The target is a DUF3168 domain-containing protein from Rhodobacterales.

Target sequence: MSHELRPFIELVKQVVETQLSPALVHNLSVKEDVDADGDPIFRIVVVFEAEKDRLDPDRVVGLARHLRNHLVESEDDWDESVLERFPIFSFMTAEEADAAA

Starting antibody Fv, with each chain numbered sequentially: VH: DVQLQESGPSLVKPSQTLSLTCSVTGDSIAGKFWSWIRKFPGNRLEYMGYVLSKSLKGYNPSLKSRISITRDTSKNQYYLDLNSVTTEDTATYYCANGELTYWGQGTLVTVSA VL: DIVLTQSPATLSVTPGNSVSLSCRASQSIGINLHWYQQKSHESPRLLIKYASFLRSGIPSRFRGRGRGTRFRLSINSVETEDFGMYFCQQAEKVPYTFGGGTKLEIK

All structures and binding effects described here are computer predictions, and none has been measured.

## Mutant 1: heavy-chain p.Tyr102Asn

Heavy-chain Tyr102, in CDR-H3, lies against the target's loop residues Ala36 and Asp37 and hydrogen-bonds to Asp37. Replacing it with asparagine is expected to hurt, so the starting design remains the baseline.

Asn102 makes no lasting contact, and light-chain Asn32 also loses its hydrogen bond to target Asn69. Asparagine can donate a hydrogen bond, but it probably lacks the reach and broad surface that tyrosine offers this loop.

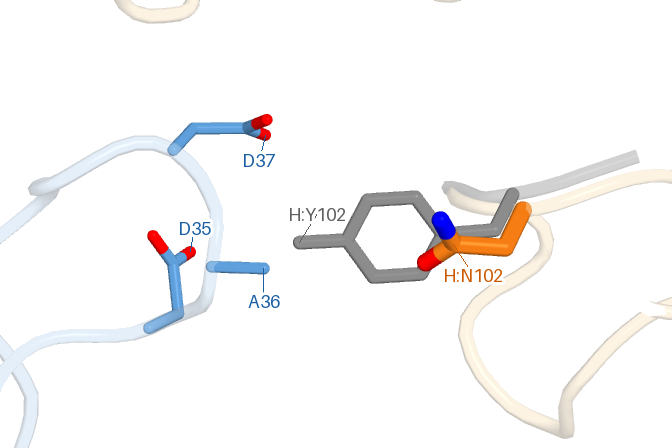
Heavy-chain p.Tyr102Asn beside target Asp35, Ala36 and Asp37, with the old side chain in gray, the new one in orange and the target in blue. Throughout, dashed lines are the polar contacts of just the one model drawn; only those that persist from model to model count as bonds in the text.

## Mutant 2: heavy-chain p.Tyr50Phe

In CDR-H2, heavy-chain Tyr50 rests on target Pro57 and Val61 and hydrogen-bonds to Asp58 and the Pro57 backbone. With phenylalanine here, computed binding is about the same, and the baseline keeps tyrosine.

Phe50 preserves the packing and gives up the hydrogen bonds. The ring appears to matter more than the hydroxyl, perhaps because water can satisfy the same polar partners.

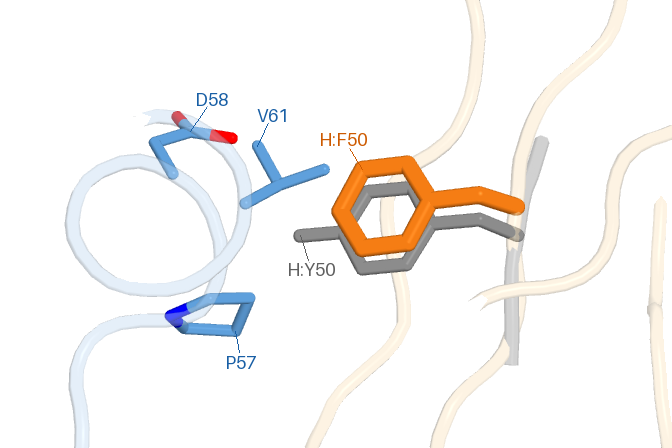
Heavy-chain p.Tyr50Phe with target Pro57, Asp58 and Val61.

## Mutant 3: heavy-chain p.Ser55Glu

Heavy-chain Ser55, also in CDR-H2, only grazes target Pro57. The glutamate replacement brings a predicted gain, and this mutant becomes the baseline.

Glu55 is just as marginal a partner for Pro57, so direct contacts do not explain the result. Longer-range attraction to target Lys52 is conceivable, but no salt bridge is seen.

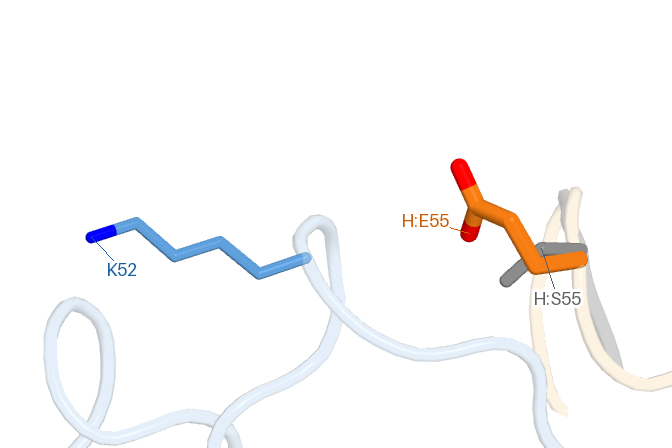
Heavy-chain p.Ser55Glu with target Lys52.

## Mutant 4: light-chain p.Asn32Arg and p.Lys93Tyr

Light-chain Asn32, in CDR-L1, sits against target Arg65, while light-chain Lys93, in CDR-L3, has no consistent partner. The double mutant is far less likely to bind, by the model, and is discarded.

The model cannot place it on the target with confidence, so there are no new contacts to interpret. A long, positive arginine might crowd and repel target Arg65 and Arg68, although the replacement at light-chain position 93 could also be responsible.

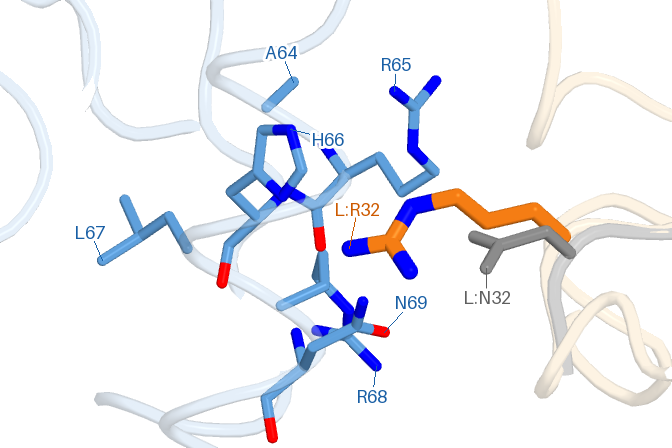
Light-chain p.Asn32Arg, laid onto the earlier design's pose, with target Ala64 through Asn69.

## Mutant 5: light-chain p.Tyr96Ser

Light-chain Tyr96, in CDR-L3, brushes target Val61. Computed binding goes down when it becomes serine, and the baseline is unchanged.

Ser96 has no stable contact with the target, but losing so faint a touch is a thin explanation. This position usually lies where the heavy and light chains meet, so a very small side chain may leave the neighbouring loops less supported.

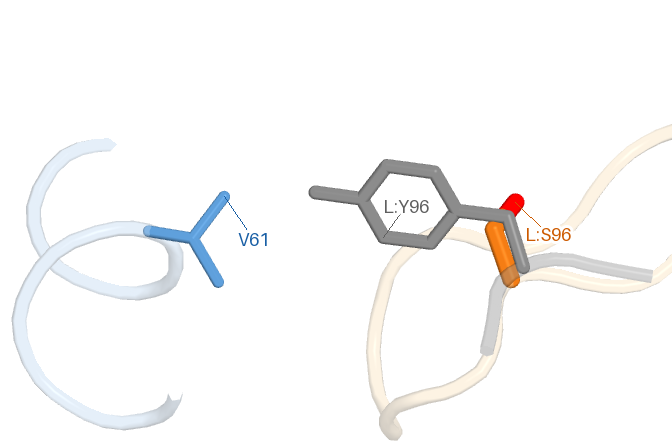
Light-chain p.Tyr96Ser with target Val61.

## Mutant 6: heavy-chain p.Gly98Asn

Heavy-chain Gly98, in CDR-H3, makes no regular contact with the target. Asparagine in its place is expected to help, and the replacement joins Glu55 in the baseline.

Asn98 just reaches target Val61, which hardly accounts for the gain. Glycine is unusually flexible, so adding a side chain may steady this short loop or fill a little empty space.

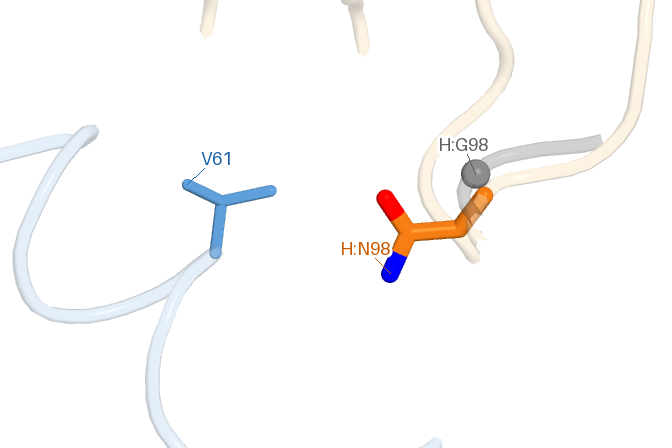
Heavy-chain p.Gly98Asn with target Val61.

## Mutant 7: light-chain p.Ser56Asp

Light-chain Ser56, in CDR-L2, nestles against target Asp37, hydrogen-bonds to that residue's backbone, and uses its own backbone to bond to target Asp39. Aspartate gives a predicted loss, so serine stays.

Asp56 retains the packing and the backbone bond to Asp39, but loses the bond to the Asp37 backbone. It also brings a negative charge close to Asp39. A neutral hydrogen-bond donor probably suits this acidic loop better than another carboxylate does.

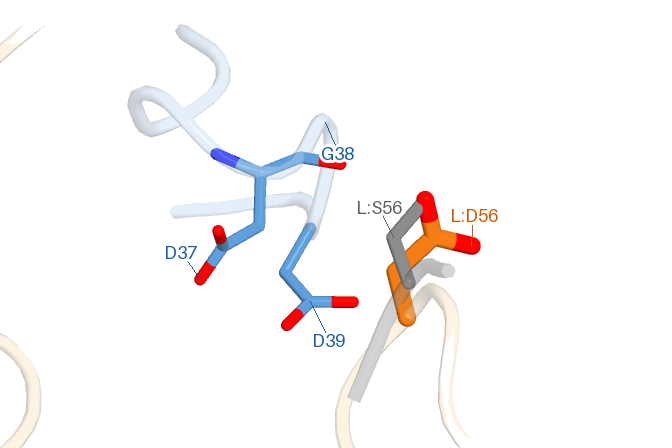
Light-chain p.Ser56Asp with target Asp37, Gly38 and Asp39.

## Mutant 8: heavy-chain p.Lys32Tyr and light-chain p.Gly30Arg

Heavy-chain Lys32, in CDR-H1, holds its positive charge near target Arg43. Light-chain Gly30, in CDR-L1, has no steady partner. Together the replacements make the antibody more likely to bind, by the model, and both enter the baseline.

Tyr32 hydrogen-bonds to Arg43 and lies on the target's strand residues Phe89 and Ser90. Arg30 packs against target Asn69 and forms a salt bridge with target Glu73. The first plausibly relieves repulsion while adding surface, and the second pairs opposite charges, but their contributions cannot be separated.

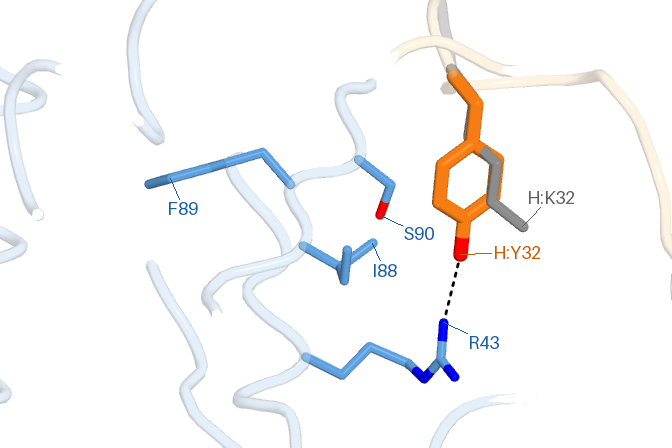
Heavy-chain p.Lys32Tyr with target Arg43, Ile88, Phe89 and Ser90.

## Mutant 9: heavy-chain p.Gly31Leu and p.Leu52Phe

Heavy-chain Gly31 forms a backbone-to-backbone hydrogen bond with target Phe91, and heavy-chain Leu52 packs against that same residue. Enlarging both is expected to hurt, and neither replacement is kept.

Leu31 maintains the backbone bond and adds contact with target Met92, while Phe52 still meets Phe91. Light-chain Arg67 even gains a salt bridge to target Glu75. However, heavy-chain Tyr32 loses its bond to target Arg43, and heavy-chain Leu56 loses contact with target Val60. Extra bulk at either site may shift the fit, so that new contacts come at the expense of existing ones.

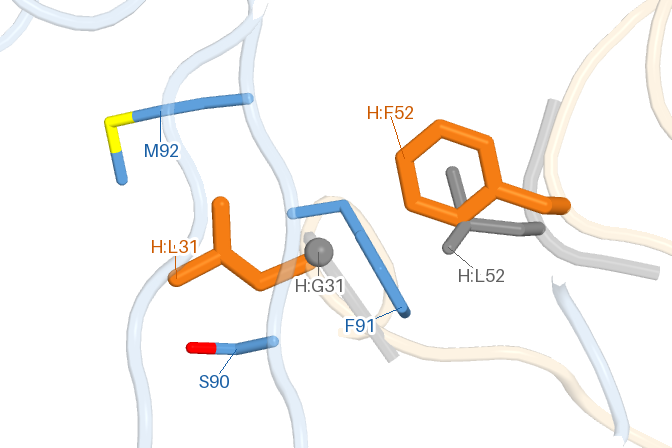
Heavy-chain p.Gly31Leu and p.Leu52Phe with target Ser90, Phe91 and Met92.

## Mutant 10: heavy-chain p.Leu52Ile

Here heavy-chain Leu52, the CDR-H2 partner of target Phe91, changes alone to its isomer. Computed binding goes down sharply, and the baseline retains leucine.

Ile52 still touches Phe91, and light-chain Phe53 gains contact with target Arg68. But light-chain Arg30 loses its salt bridge to target Glu73 and sits near the like-charged target Arg65. Light-chain Tyr96 loses a hydrogen bond to Arg65, and heavy-chain Leu56 parts from target Val60. Isoleucine branches closer to the backbone than leucine, which may disturb the loop and the whole pose. This site seems to need a particular shape as well as hydrophobicity.

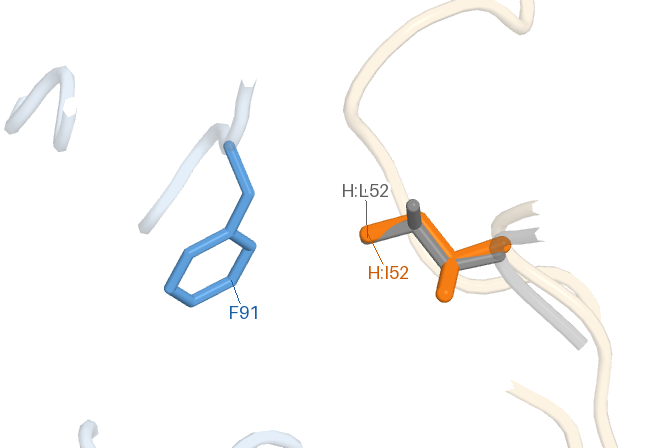
Heavy-chain p.Leu52Ile with target Phe91.

## Mutant 11: heavy-chain p.Leu56Gly and light-chain p.Tyr50Lys

Heavy-chain Leu56 covers target Leu55, Pro57 and Val60. Light-chain Tyr50, in CDR-L2, lies against target Arg68 and Phe86. The result is a large predicted loss, and the baseline stands.

Gly56 only skims Pro57, and Lys50 keeps Phe86 but leaves Arg68. Light-chain Asn32 now packs against target Arg65, while light-chain Tyr96 loses its bond to that arginine. Stripping away a hydrophobic side chain and putting a positive charge near Arg68 are both plausible causes, and neither is isolated here.

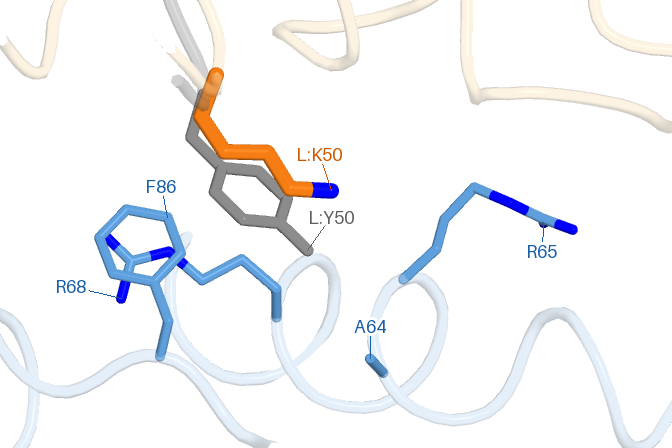
Light-chain p.Tyr50Lys with target Ala64, Arg65, Arg68 and Phe86.

## Mutant 12: light-chain p.Arg55Lys

Light-chain Arg55, in CDR-L2, forms a salt bridge with target Asp37. Lysine leaves computed binding essentially level, so arginine remains in the baseline.

Lys55 packs against Asp37 and pairs with target Asp35, Asp37 and Asp39. These extra salt bridges bring no evident benefit, suggesting that either positive side chain serves this acidic loop.

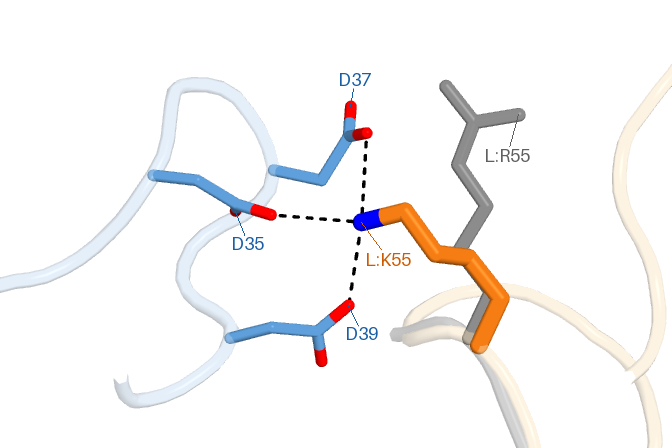
Light-chain p.Arg55Lys with target Asp35, Asp37 and Asp39.

## Mutant 13: heavy-chain p.Tyr50Trp and light-chain p.Leu54Phe

Heavy-chain Tyr50 packs on target Pro57 and Val61, with hydrogen bonds to the Pro57 and Asp58 backbones and to the Asp58 side chain. Light-chain Leu54, in CDR-L2, has no persistent contact. By the model, this mutant is less likely to bind, and it is set aside.

Trp50 keeps the packing without the hydrogen bonds, and Phe54 finds no partner. Also lost are the links from heavy-chain Leu56 to target Val60, from heavy-chain Tyr102 to target Asp37 (the hydrogen bond), and from light-chain Lys49 to target Asp39. Since phenylalanine at heavy-chain position 50 is tolerated without a hydroxyl, tryptophan's bulk or an indirect effect of Phe54 is the likelier cause.

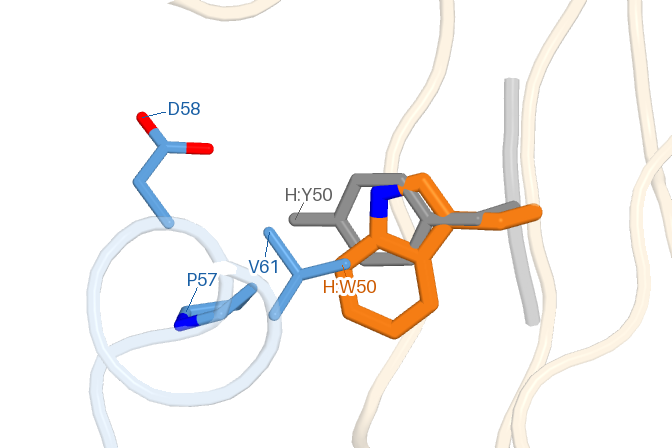
Heavy-chain p.Tyr50Trp with target Pro57, Asp58 and Val61.

## Mutant 14: heavy-chain p.Tyr32Lys and p.Lys57Pro

Heavy-chain Tyr32 bonds to target Arg43 and rests on Phe89 and Ser90, whereas heavy-chain Lys57 makes only glancing contact with target Pro57. This pair is expected to hurt considerably and is not carried forward.

Lys32 keeps Ser90 but loses Phe89 and the hydrogen bond, returning a positive charge to the vicinity of Arg43. The new proline scarcely meets the target, and neighbouring heavy-chain Leu56 loses target Val60. The result agrees with mutant 8 in suggesting that tyrosine suits position 32, though proline may also distort CDR-H2.

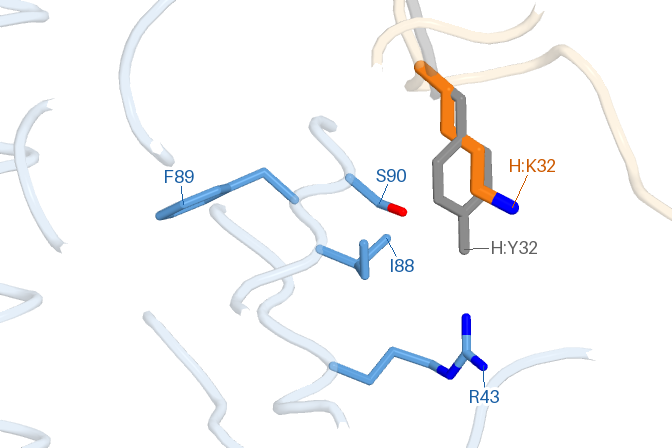
Heavy-chain p.Tyr32Lys with target Arg43, Ile88, Phe89 and Ser90.

## Mutant 15: light-chain p.Tyr96Glu

In the current baseline, light-chain Tyr96 hydrogen-bonds to target Arg65. Glutamate produces no clear predicted gain or loss, and tyrosine is retained.

Despite its complementary charge, Glu96 forms no lasting contact. Light-chain Arg55 packs against target Asp37 and adds salt bridges to Asp35 and Asp39, while heavy-chain Tyr102 lets go of Asp37 and heavy-chain Tyr32 loses its bond to target Arg43. These shifts may cancel. Glutamate may also fill space better than serine does in mutant 5, although the two baselines differ.

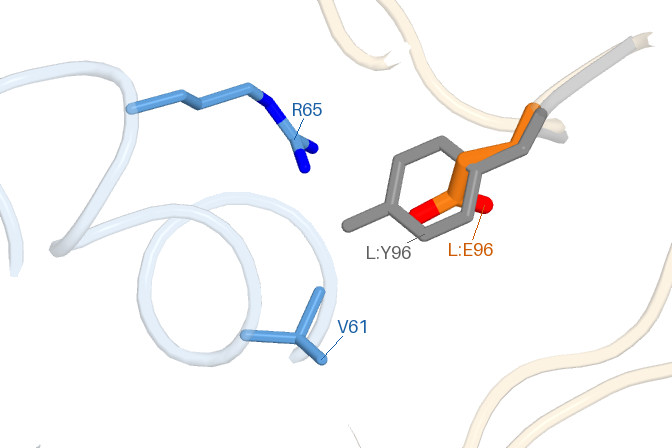
Light-chain p.Tyr96Glu with target Val61 and Arg65.

## Mutant 16: heavy-chain p.Leu56Ile

Heavy-chain Leu56 spans the hydrophobic patch formed by target Leu55, Pro57 and Val60. With isoleucine, computed binding holds roughly steady, and the baseline keeps leucine.

Ile56 packs only on Pro57, and light-chain Asn32 gains contact with target Arg65. A hydrophobic side chain on Pro57 may be enough here. The same swap that causes a large predicted loss at heavy-chain position 52 is thus tolerated at position 56.

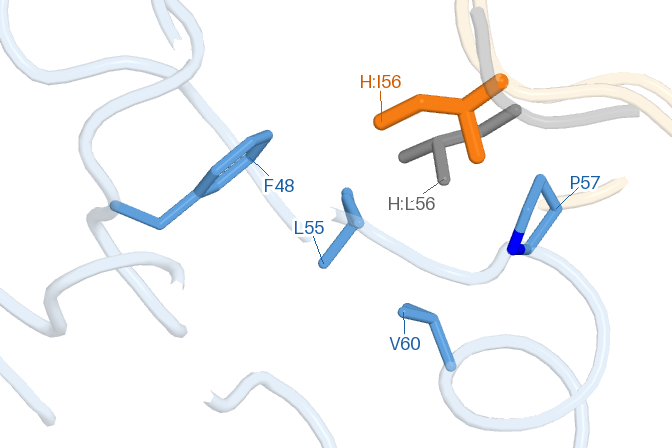
Heavy-chain p.Leu56Ile with target Phe48, Leu55, Pro57 and Val60.

## The final design and what the target favors

The best design overall is mutant 8, which carries heavy-chain p.Lys32Tyr, p.Ser55Glu and p.Gly98Asn with light-chain p.Gly30Arg. The model is confident in its interface and finds it far more likely to bind than the starting antibody.

Final sequence: VH: DVQLQESGPSLVKPSQTLSLTCSVTGDSIAGYFWSWIRKFPGNRLEYMGYVLSKELKGYNPSLKSRISITRDTSKNQYYLDLNSVTTEDTATYYCANNELTYWGQGTLVTVSA VL: DIVLTQSPATLSVTPGNSVSLSCRASQSIRINLHWYQQKSHESPRLLIKYASFLRSGIPSRFRGRGRGTRFRLSINSVETEDFGMYFCQQAEKVPYTFGGGTKLEIK

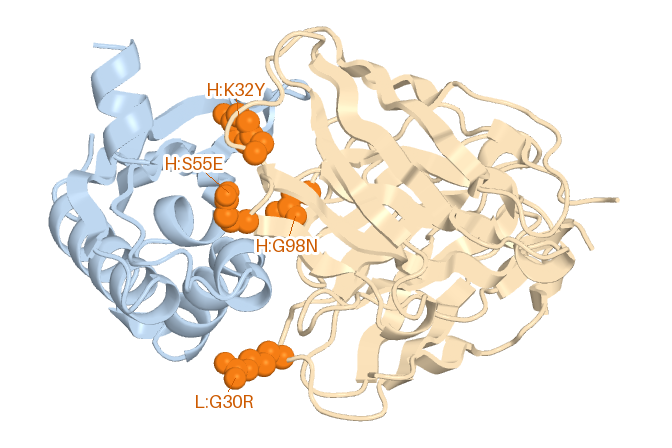
The whole final complex, with the target in pale blue, the antibody in pale orange and the side chains that differ from the start as orange spheres.

The predictions favor well-fitted hydrophobic side chains over target Pro57, Val60, Val61 and Phe91. The heavy chain supplies Phe33, tyrosine or phenylalanine at position 50, leucine specifically at 52, and leucine or isoleucine at 56. Along the target's strand, heavy-chain Gly31 bonds to the Phe91 backbone, and Tyr32 appears to suit Arg43, Phe89 and Ser90. Heavy-chain Glu55 and Asn98 are also favored, for reasons their contacts leave unclear.

At the target's acidic loop, Asp35 to Asp39, the model favors positive charges and neutral hydrogen-bond donors: light-chain Lys49, arginine or lysine at light-chain 55, light-chain Ser56 and heavy-chain Tyr102. On the target's helix, light-chain Arg30 pairs with Glu73, while neutral light-chain Asn32, Tyr96 and Tyr50 meet Asn69, Arg65 and Arg68, respectively.

The predictions argue against a negative charge beside target Asp39, isoleucine at heavy-chain 52, asparagine at heavy-chain 102 and serine at light-chain 96. More tentatively, because the evidence comes from double mutants, they discourage positive charges facing target Arg43, Arg65 or Arg68, added bulk at heavy-chain 31, 50 or 52, and glycine or proline at heavy-chain 56 and 57, respectively.